# Fitting an antibody to a cupin's strands

Along a protein strand, neighboring side chains point opposite ways, and a binder may meet greasy groups, charges and backbone hydrogen-bonding sites within a few residues. Such a mixed surface is the problem posed by this target, a cupin domain-containing protein from Pseudomonadota. The structures and binding effects here are model predictions, and experiments might show otherwise.

Target: MPIKLEITIPPHTALPWHQHPVPNTAYVVSGELTVEDRLSGKSLKVSAGQAFAESVNASHRGVTGDKEAVVIVTYSGVEEIPLSIPDKGEKAEFEHIK

Starting antibody Fv: VH: QVQLVQSGAEVKKPGSSVKVSCKASGGTFRISVISWVRQAPGQGLEWMGWIVPILGMANYAQKFQGRVIITADESSNTAYMELNSLKSEDTAVYYCAKPSPPPDDATISLPGNGFEIWGQGTMVTVSS VL: DIVLTQTPLSLPVSLGDQASISCRSSQSLLASNGNNYLHWYLQKPGQSPKLLIYKASNRASGVPDRFSGSGSGTDFTLKISRVEAEDLGVYFCSQDLYSFTHTFGAGTKLELK

The two are predicted to dock like this:
């Protein structure tokens, strides 16, 4: 059963570091989202109209700059497996950044 | 249709903890965004946090960060709010609340349409 | 942090009056999708809050059409065209856009003169 998250991310906001045990696809409806990889420190900018597949079992997060971003995430979930796993020691909360 | 039924009133001493339950019936627990809101006697509403059970994702008000833990048990369609290190100012009615189910029973929106469904409230009294 | 300022804090009325309640946000609640994430609730004595208006202007299910919401950005208004006894209580505005947290206004008590 595909679950969809439609999320409106305010400017200057970082989502929590997390990883996914199963594949998902994200589509940027409006704005721009920077996807950061925790281990490598590399990032990828994703603009409106673009989609990307989030890495399985690799810690990452999305970050907005000066503009709000609207993103649709489609999850390929299985029962009794969480769709998103926060990194150990991380709070599952959004963070304002400067 | 969808109802939220909360556990009963509690009297607690300062420094202890309380865990309030919120059982959902007649609807879509796992796809919900379930919030906790409290109201001290004669005061306004204060949001504490939410959980999205199917995503394993929670968010907390800064004021309660480090003292509140919100969890969910999908097998029992029950959310829990645990508040630690209780003080007299934590005396309040604690509500759980959620939006109406989405029409497709599959889409979670953040932000959303406000809280259409409320539990009956749980009075927690903190006194020495 | 977002601050919601409600005015007035107390609104004495006679039954049948029009009533108007203001909510002002310290930051815009208008998202790029065109929605204003500002909601209105009524709490009657001894009851849980009840959603009246969501996203600034949409009436929740079962809410009479004498309630209407308007505004965009930072300034929002709830209007009651003819106050009835069942409308008495405390009205709260709220927002859920920024940091995915919820903020409530301090409330406006609608009460008989």

Numbering runs sequentially along each chain. Binder residues are marked VH or VL; unmarked ones are the target's. Each trial modifies the running best, initially the starting Fv, and is compared with it.

## Trial 1

What happens with phenylalanine in place of VH Asp104 and glutamine in place of VH Leu110? The aspartate pairs with Lys4; the leucine lies against Leu5 and Ile7, its backbone bonding to Glu6 and Thr8.

Predicted affinity falls, and no reliable pose emerges. Losing a charge pair or hydrophobic cover could explain it.

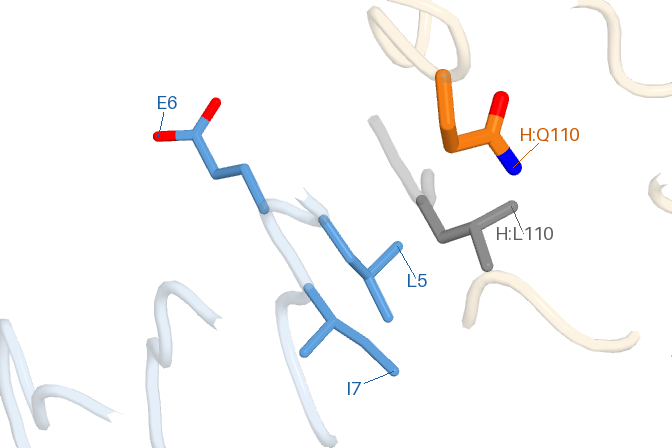
VH Leu110 to glutamine near Leu5, Glu6 and Ile7, overlaid on the earlier pose (old side chain gray, new orange, target blue). Only one of the repeated predictions is pictured each time, with dashes for its possible hydrogen bonds; the text counts only contacts that most of the models share.

## Trial 2

How about serine in place of VH Asp104, asparagine in place of VH Ser109 and valine in place of VL Ser99? The aspartate pairs with Lys4, VH Ser109 grazes Glu6, and VL Ser99 has no lasting contact.

This is a predicted loss, with the pose uncertain. The missing aspartate is again a suspect.

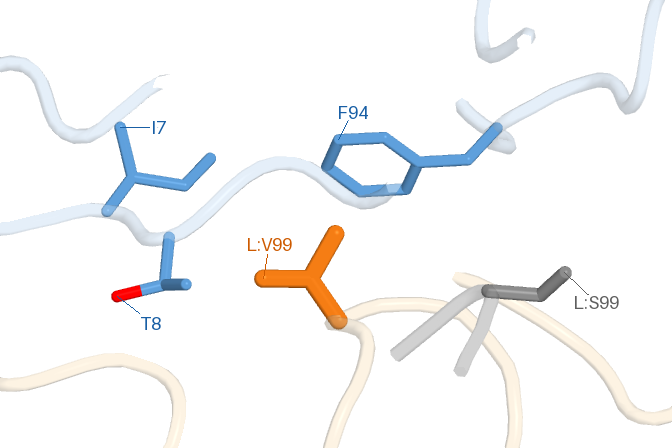
VL Ser99 to valine near Ile7, Thr8 and Phe94, overlaid on the earlier pose.

## Trial 3

What follows from aspartate in place of VH Leu110, serine in place of VL Asn33 and tryptophan in place of VL Ser99? Only the leucine has steady contacts, along Leu5 to Thr8.

Predicted affinity falls sharply, with no dependable pose. Burying a charge against Leu5 and Ile7 would probably be costly.

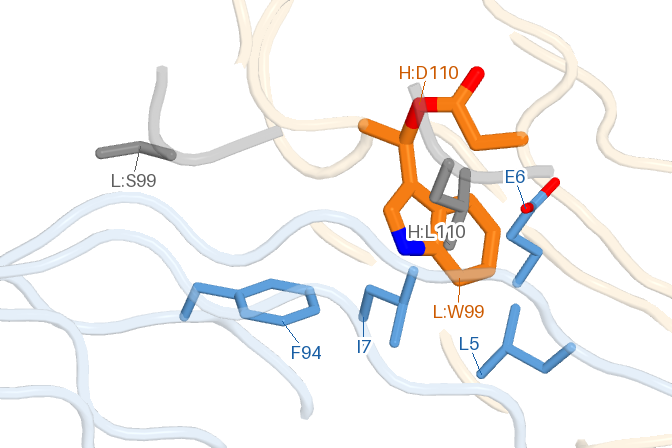
VL Ser99 to tryptophan and VH Leu110 to aspartate near Leu5, Ile7 and Phe94, overlaid on the earlier pose.

## Trial 4

What of valine in place of VH Arg30 and tyrosine in place of VH Leu55? The arginine has no stable partner; the leucine nestles among Leu5, Tyr75 and Leu83.

The pair is predicted to diminish binding. The pose is uncertain, but tyrosine may crowd that patch.

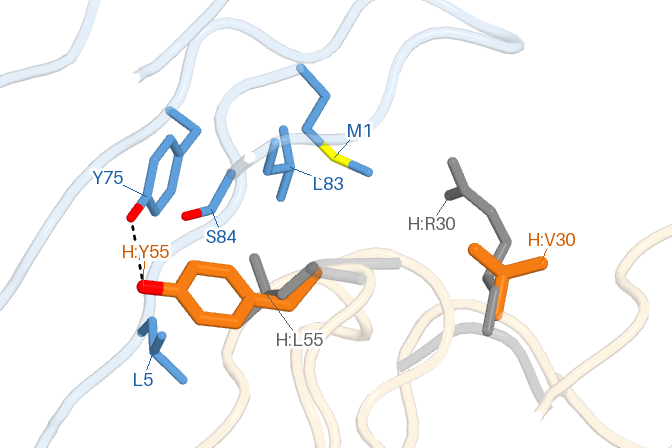
VH Leu55 to tyrosine and VH Arg30 to valine, with Met1, Leu5, Tyr75 and Leu83.

## Trial 5

What do tyrosine in place of VH Ser100 and lysine in place of VL Leu97 do? The serine makes no steady contact, and the leucine brushes Thr8.

Predicted affinity rises, and both swaps are kept. The lysine forms a salt bridge with Glu68, which loses its bonds to VL Ser32, while the tyrosine finds no partner. Charge pairing is the likelier cause, though contacts with Leu5 and Ala92 also appear elsewhere.

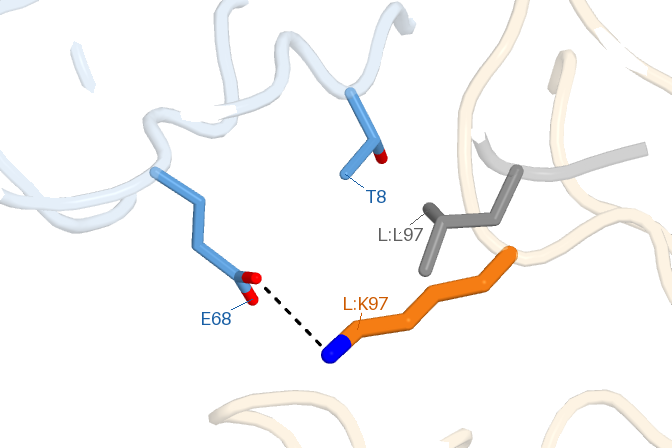
VL Leu97 to lysine, with Thr8 and Glu68.

## Trial 6

What comes of isoleucine in place of VH Met57 and serine in place of VH Ala58? The methionine now touches Leu5; the alanine skims Ala92.

Predicted affinity holds level, so neither is kept. Isoleucine trades Leu5 for Ser84, perhaps an even exchange, and the serine stays peripheral.

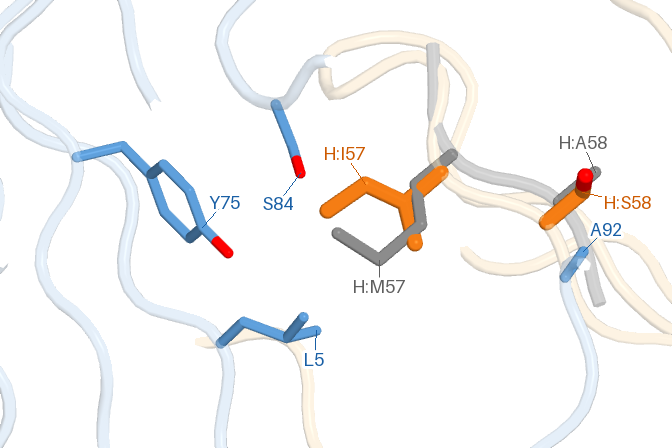
VH Met57 to isoleucine and VH Ala58 to serine, with Leu5, Ser84 and Ala92.

## Trial 7

How do glutamine in place of VH Asp105, arginine in place of VH Ser109 and valine in place of VL Phe100 fare? In the running best, the aspartate pairs with Lys4, the serine hydrogen-bonds to Glu6, and the phenylalanine meets Leu15 and Phe94.

The variant is expected to be a weaker binder. Arginine bridges to Glu6, but glutamine lets go of Lys4 and valine exchanges Leu15 for Pro10. Those losses may outweigh the new bridge.

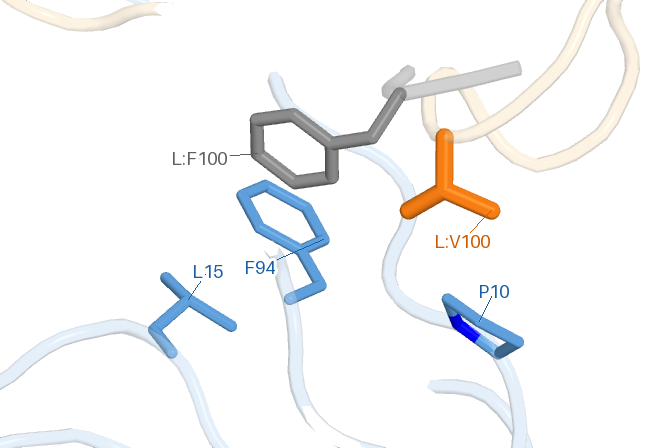
VL Phe100 to valine, with Pro10, Leu15 and Phe94.

## Trial 8

And asparagine in place of VH Ala106, with arginine in place of VH Ser109? The alanine bonds to Lys4 backbone to backbone; the serine bonds to Glu6.

A predicted gain makes this the running best. Asparagine keeps the backbone bond, touches Met1 and Ile3, and hydrogen-bonds to Met1's backbone, while arginine pairs with Glu6. Either could contribute, and trial 7's loss now seems more likely due to its other swaps.

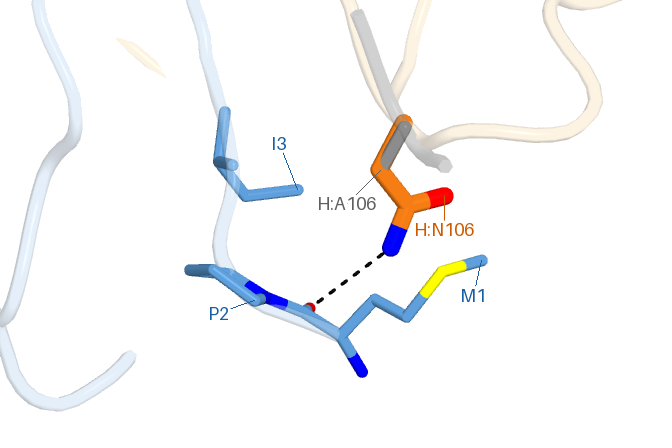
VH Ala106 to asparagine, with Met1, Pro2 and Ile3.

## Trial 9

What about valine in place of VH Ile54, threonine in place of VH Ala58 and serine in place of VL Asn33? The isoleucine contacts Ile3, the alanine grazes Ala92, and the asparagine has no steady partner.

Predicted binding is about unchanged, and the running best stands. Valine still reaches Ile3, apparently well enough, while threonine just brushes Glu93 and serine stays free.

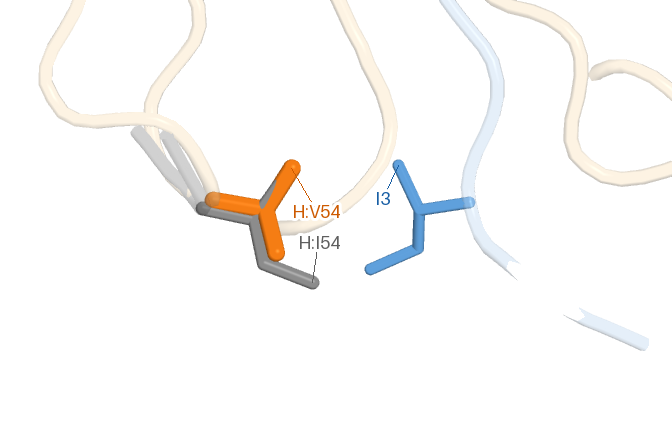
VH Ile54 to valine, with Ile3.

## Trial 10

What results from phenylalanine in place of VH Leu55, isoleucine in place of VH Leu110 and tyrosine in place of VL Phe100? They replace contacts with Leu5, Tyr75 and Leu83; with Leu5 to Thr8; and with Phe94, respectively.

Predicted affinity falls. Both new rings retain their partners, but isoleucine keeps only the backbone bond to Glu6. Its branching near the backbone may fit this strand poorly.

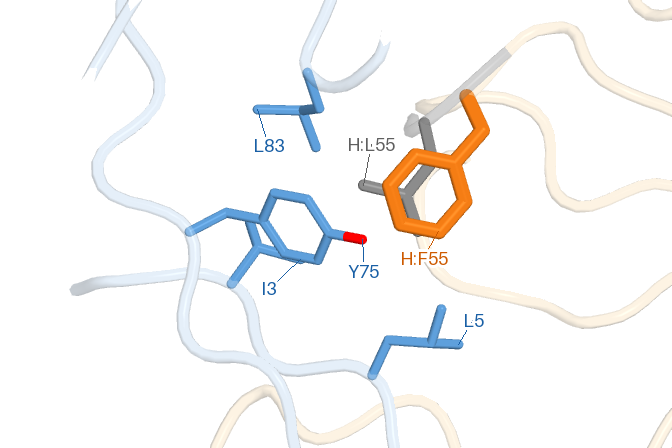
VH Leu55 to phenylalanine, with Ile3, Leu5, Tyr75 and Leu83.

## Trial 11

What if valine in place of VH Ile54 and threonine in place of VH Ala58 come by themselves? The originals touch Ile3 and, faintly, Ala92.

There is no clear predicted change, and neither is kept. Valine holds Ile3, and threonine skims Ala92, Glu93 and Glu95. VH Arg30 loses a salt bridge to Glu79, seemingly at little cost.

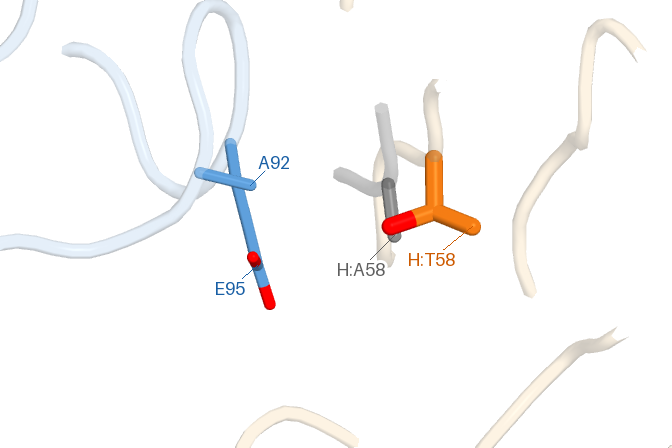
VH Ala58 to threonine, with Ala92 and Glu95.

## Trial 12

Where do threonine in place of VH Ala58, alanine in place of VH Pro111 and histidine in place of VL Ala31 lead? The old residues only graze Ala92, Thr8 and Glu68, respectively.

The set is predicted to boost binding and is carried forward. Histidine hydrogen-bonds to Thr8 and rests against it and Val70, while the other two remain marginal. Its polar ring plausibly suits this mixed spot, though removing proline could also help.

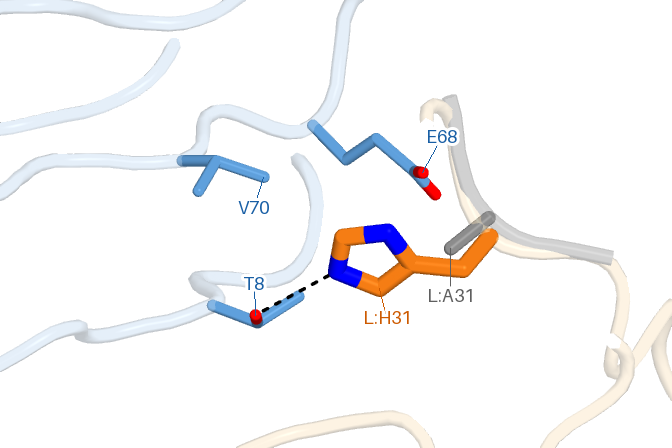
VL Ala31 to histidine, with Thr8, Glu68 and Val70.

## Trial 13

What happens with valine in place of VL Lys97 and tryptophan in place of VL Ser99? The lysine pairs with Glu68, and the serine now bonds to Thr8's backbone.

The predicted loss is large. Tryptophan reaches Ile7, Leu15 and Phe94, but the bonds to Thr8 vanish, as does the salt bridge. Added hydrophobic contact apparently cannot replace them.

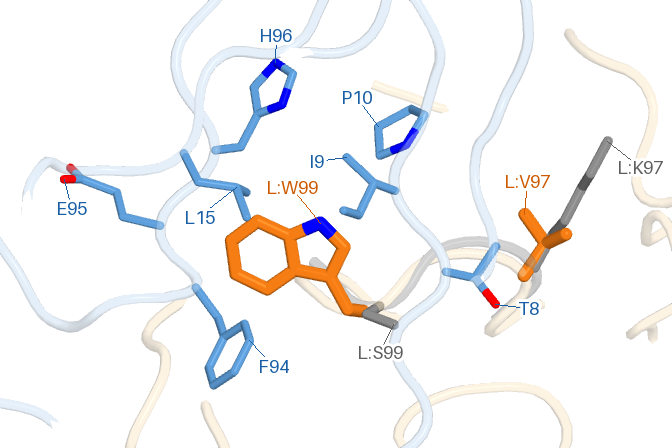
VL Ser99 to tryptophan and VL Lys97 to valine, with Thr8, Leu15 and Phe94.

## Trial 14

How about tyrosine in place of VH Leu110, histidine in place of VL Lys97 and methionine in place of VL Phe100? The leucine holds Leu5 and Glu6's backbone, the lysine Glu68, and the phenylalanine Ile7, Ile9, Pro10, Leu15 and Phe94.

Predicted affinity falls steeply. Tyrosine merely brushes Glu6, histidine offers Glu68 only a hydrogen bond, and methionine retains just Pro10 and Phe94. All three may contribute.

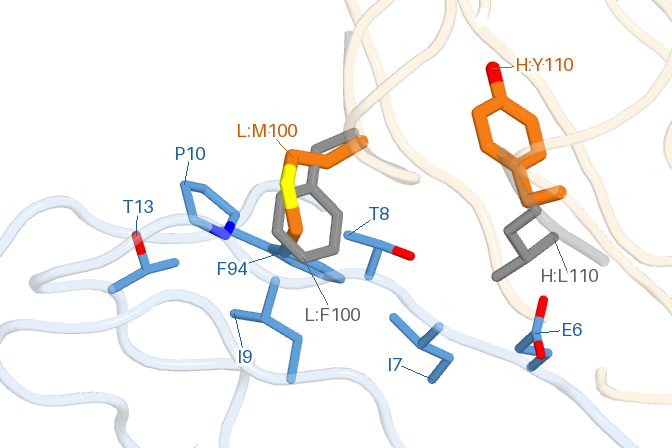
VL Phe100 to methionine and VH Leu110 to tyrosine, with Glu6, Ile7, Pro10 and Phe94.

## Trial 15

What do glutamine in place of VH Arg30 and tryptophan in place of VL Leu30 bring? The arginine pairs with Glu79; the leucine skims Glu68.

Predicted affinity stays about even, leaving the running best in place. Tryptophan remains peripheral, VH Asn106 loses its backbone bond to Lys4, and the Glu79 bridge goes, again looking dispensable.

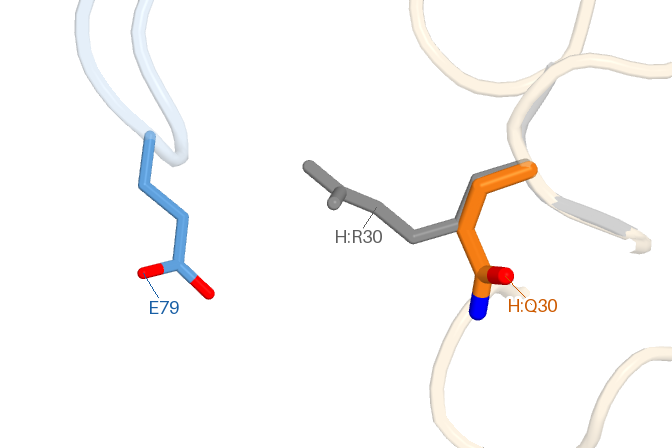
VH Arg30 to glutamine, with Glu79.

## Trial 16

What of tryptophan in place of VH Met57 and tyrosine in place of VH Leu110? Both originals touch Leu5, and the leucine also bonds to Glu6's backbone.

This is expected to be a much weaker binder. Tryptophan reaches Ile7, His18, Ala92 and Phe94, and tyrosine covers Leu5 and Ile7, but the backbone bond disappears. The added bulk may disturb the strand pairing.

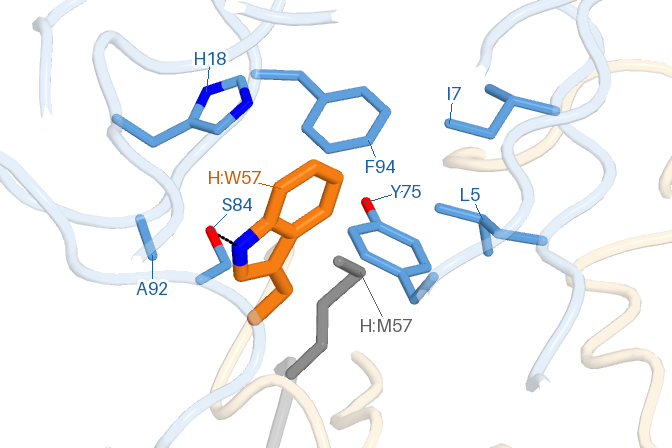
VH Met57 to tryptophan, with Leu5, Ile7, His18, Ala92 and Phe94.

## Trial 17

How do methionine in place of VH Ile54, proline in place of VL Leu30 and glutamate in place of VL Tyr98 fare? The isoleucine touches Ile3 and the leucine grazes Glu68. The tyrosine lies along Thr8, Ile9 and Pro10 and hydrogen-bonds to Glu68.

A large predicted loss follows. Methionine keeps Ile3, proline has no steady contact, and glutamate retains only Pro10. Losing the ring and placing an acid near Glu68 probably both hurt.

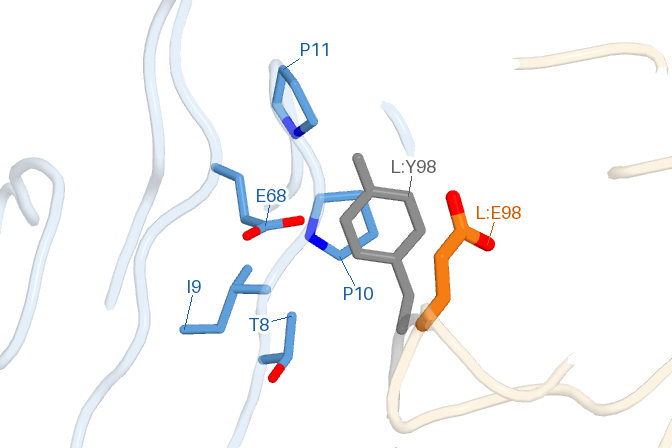
VL Tyr98 to glutamate, with Thr8, Pro10 and Glu68.

## Trial 18

What comes of lysine in place of VH Arg109 and valine in place of VL Tyr98? The arginine pairs with Glu6; the tyrosine spans Thr8 to Pro10 and Glu68.

The swaps are predicted to diminish binding greatly. Lysine touches Glu6 without a salt bridge, valine reaches only Pro10 and Phe94, and VL Ser99 loses its backbone pairing with Thr8. As in trial 17, the missing tyrosine is a likely cause, though lysine may share the blame.

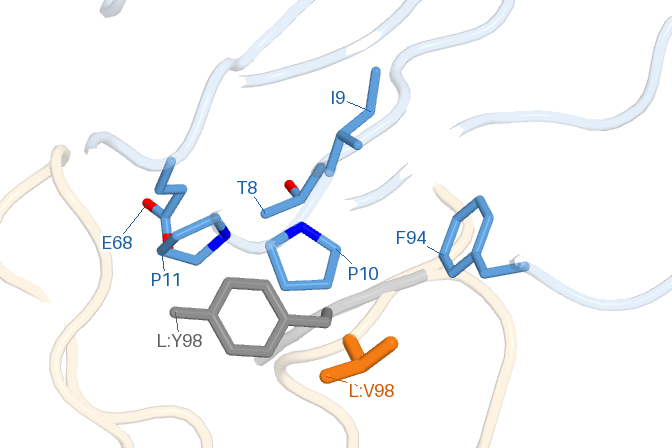
VL Tyr98 to valine, with Thr8, Pro10, Glu68 and Phe94.

## What does this target want from a binder?

The overall best comes from trial 12 and combines the swaps of trials 5, 8 and 12. Its modelled interface is confident, and its predicted affinity is far above the starting Fv's.

Final Fv: VH: QVQLVQSGAEVKKPGSSVKVSCKASGGTFRISVISWVRQAPGQGLEWMGWIVPILGMTNYAQKFQGRVIITADESSNTAYMELNSLKSEDTAVYYCAKPYPPPDDNTIRLAGNGFEIWGQGTMVTVSS VL: DIVLTQTPLSLPVSLGDQASISCRSSQSLLHSNGNNYLHWYLQKPGQSPKLLIYKASNRASGVPDRFSGSGSGTDFTLKISRVEAEDLGVYFCSQDKYSFTHTFGAGTKLELK

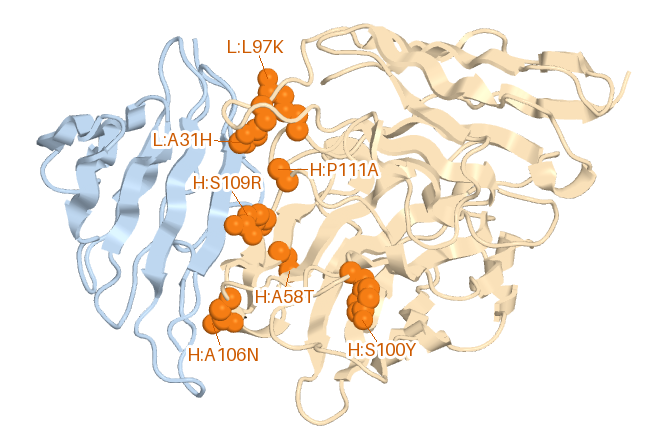
The final complex, target pale blue and binder pale orange, with changed side chains as orange spheres.

The predictions favor backbone pairing along the target's first strand: VH Asn106, VH Ile108 and VH Leu110 with Lys4 and Glu6, and VL Ser99 with Thr8. Around it they favor leucines at VH 55 and VH 110 against Leu5, phenylalanine at VL 100 among Ile7, Leu15 and Phe94, and tyrosine at VL 98 beside Pro10. Polar partners complete the fit: arginine at VH 109 for Glu6, lysine at VL 97 for Glu68, and histidine at VL 31 for Thr8.

VH 54 and VH 58 tolerate modest changes. Since swaps came in groups, individual roles remain inferences, but the predictions argue against replacing VH Leu110, putting rings at VH 55 or tryptophan at VL 99, removing the aromatic rings at VL 98 and VL 100, or trading backbone hydrogen bonds for bulk.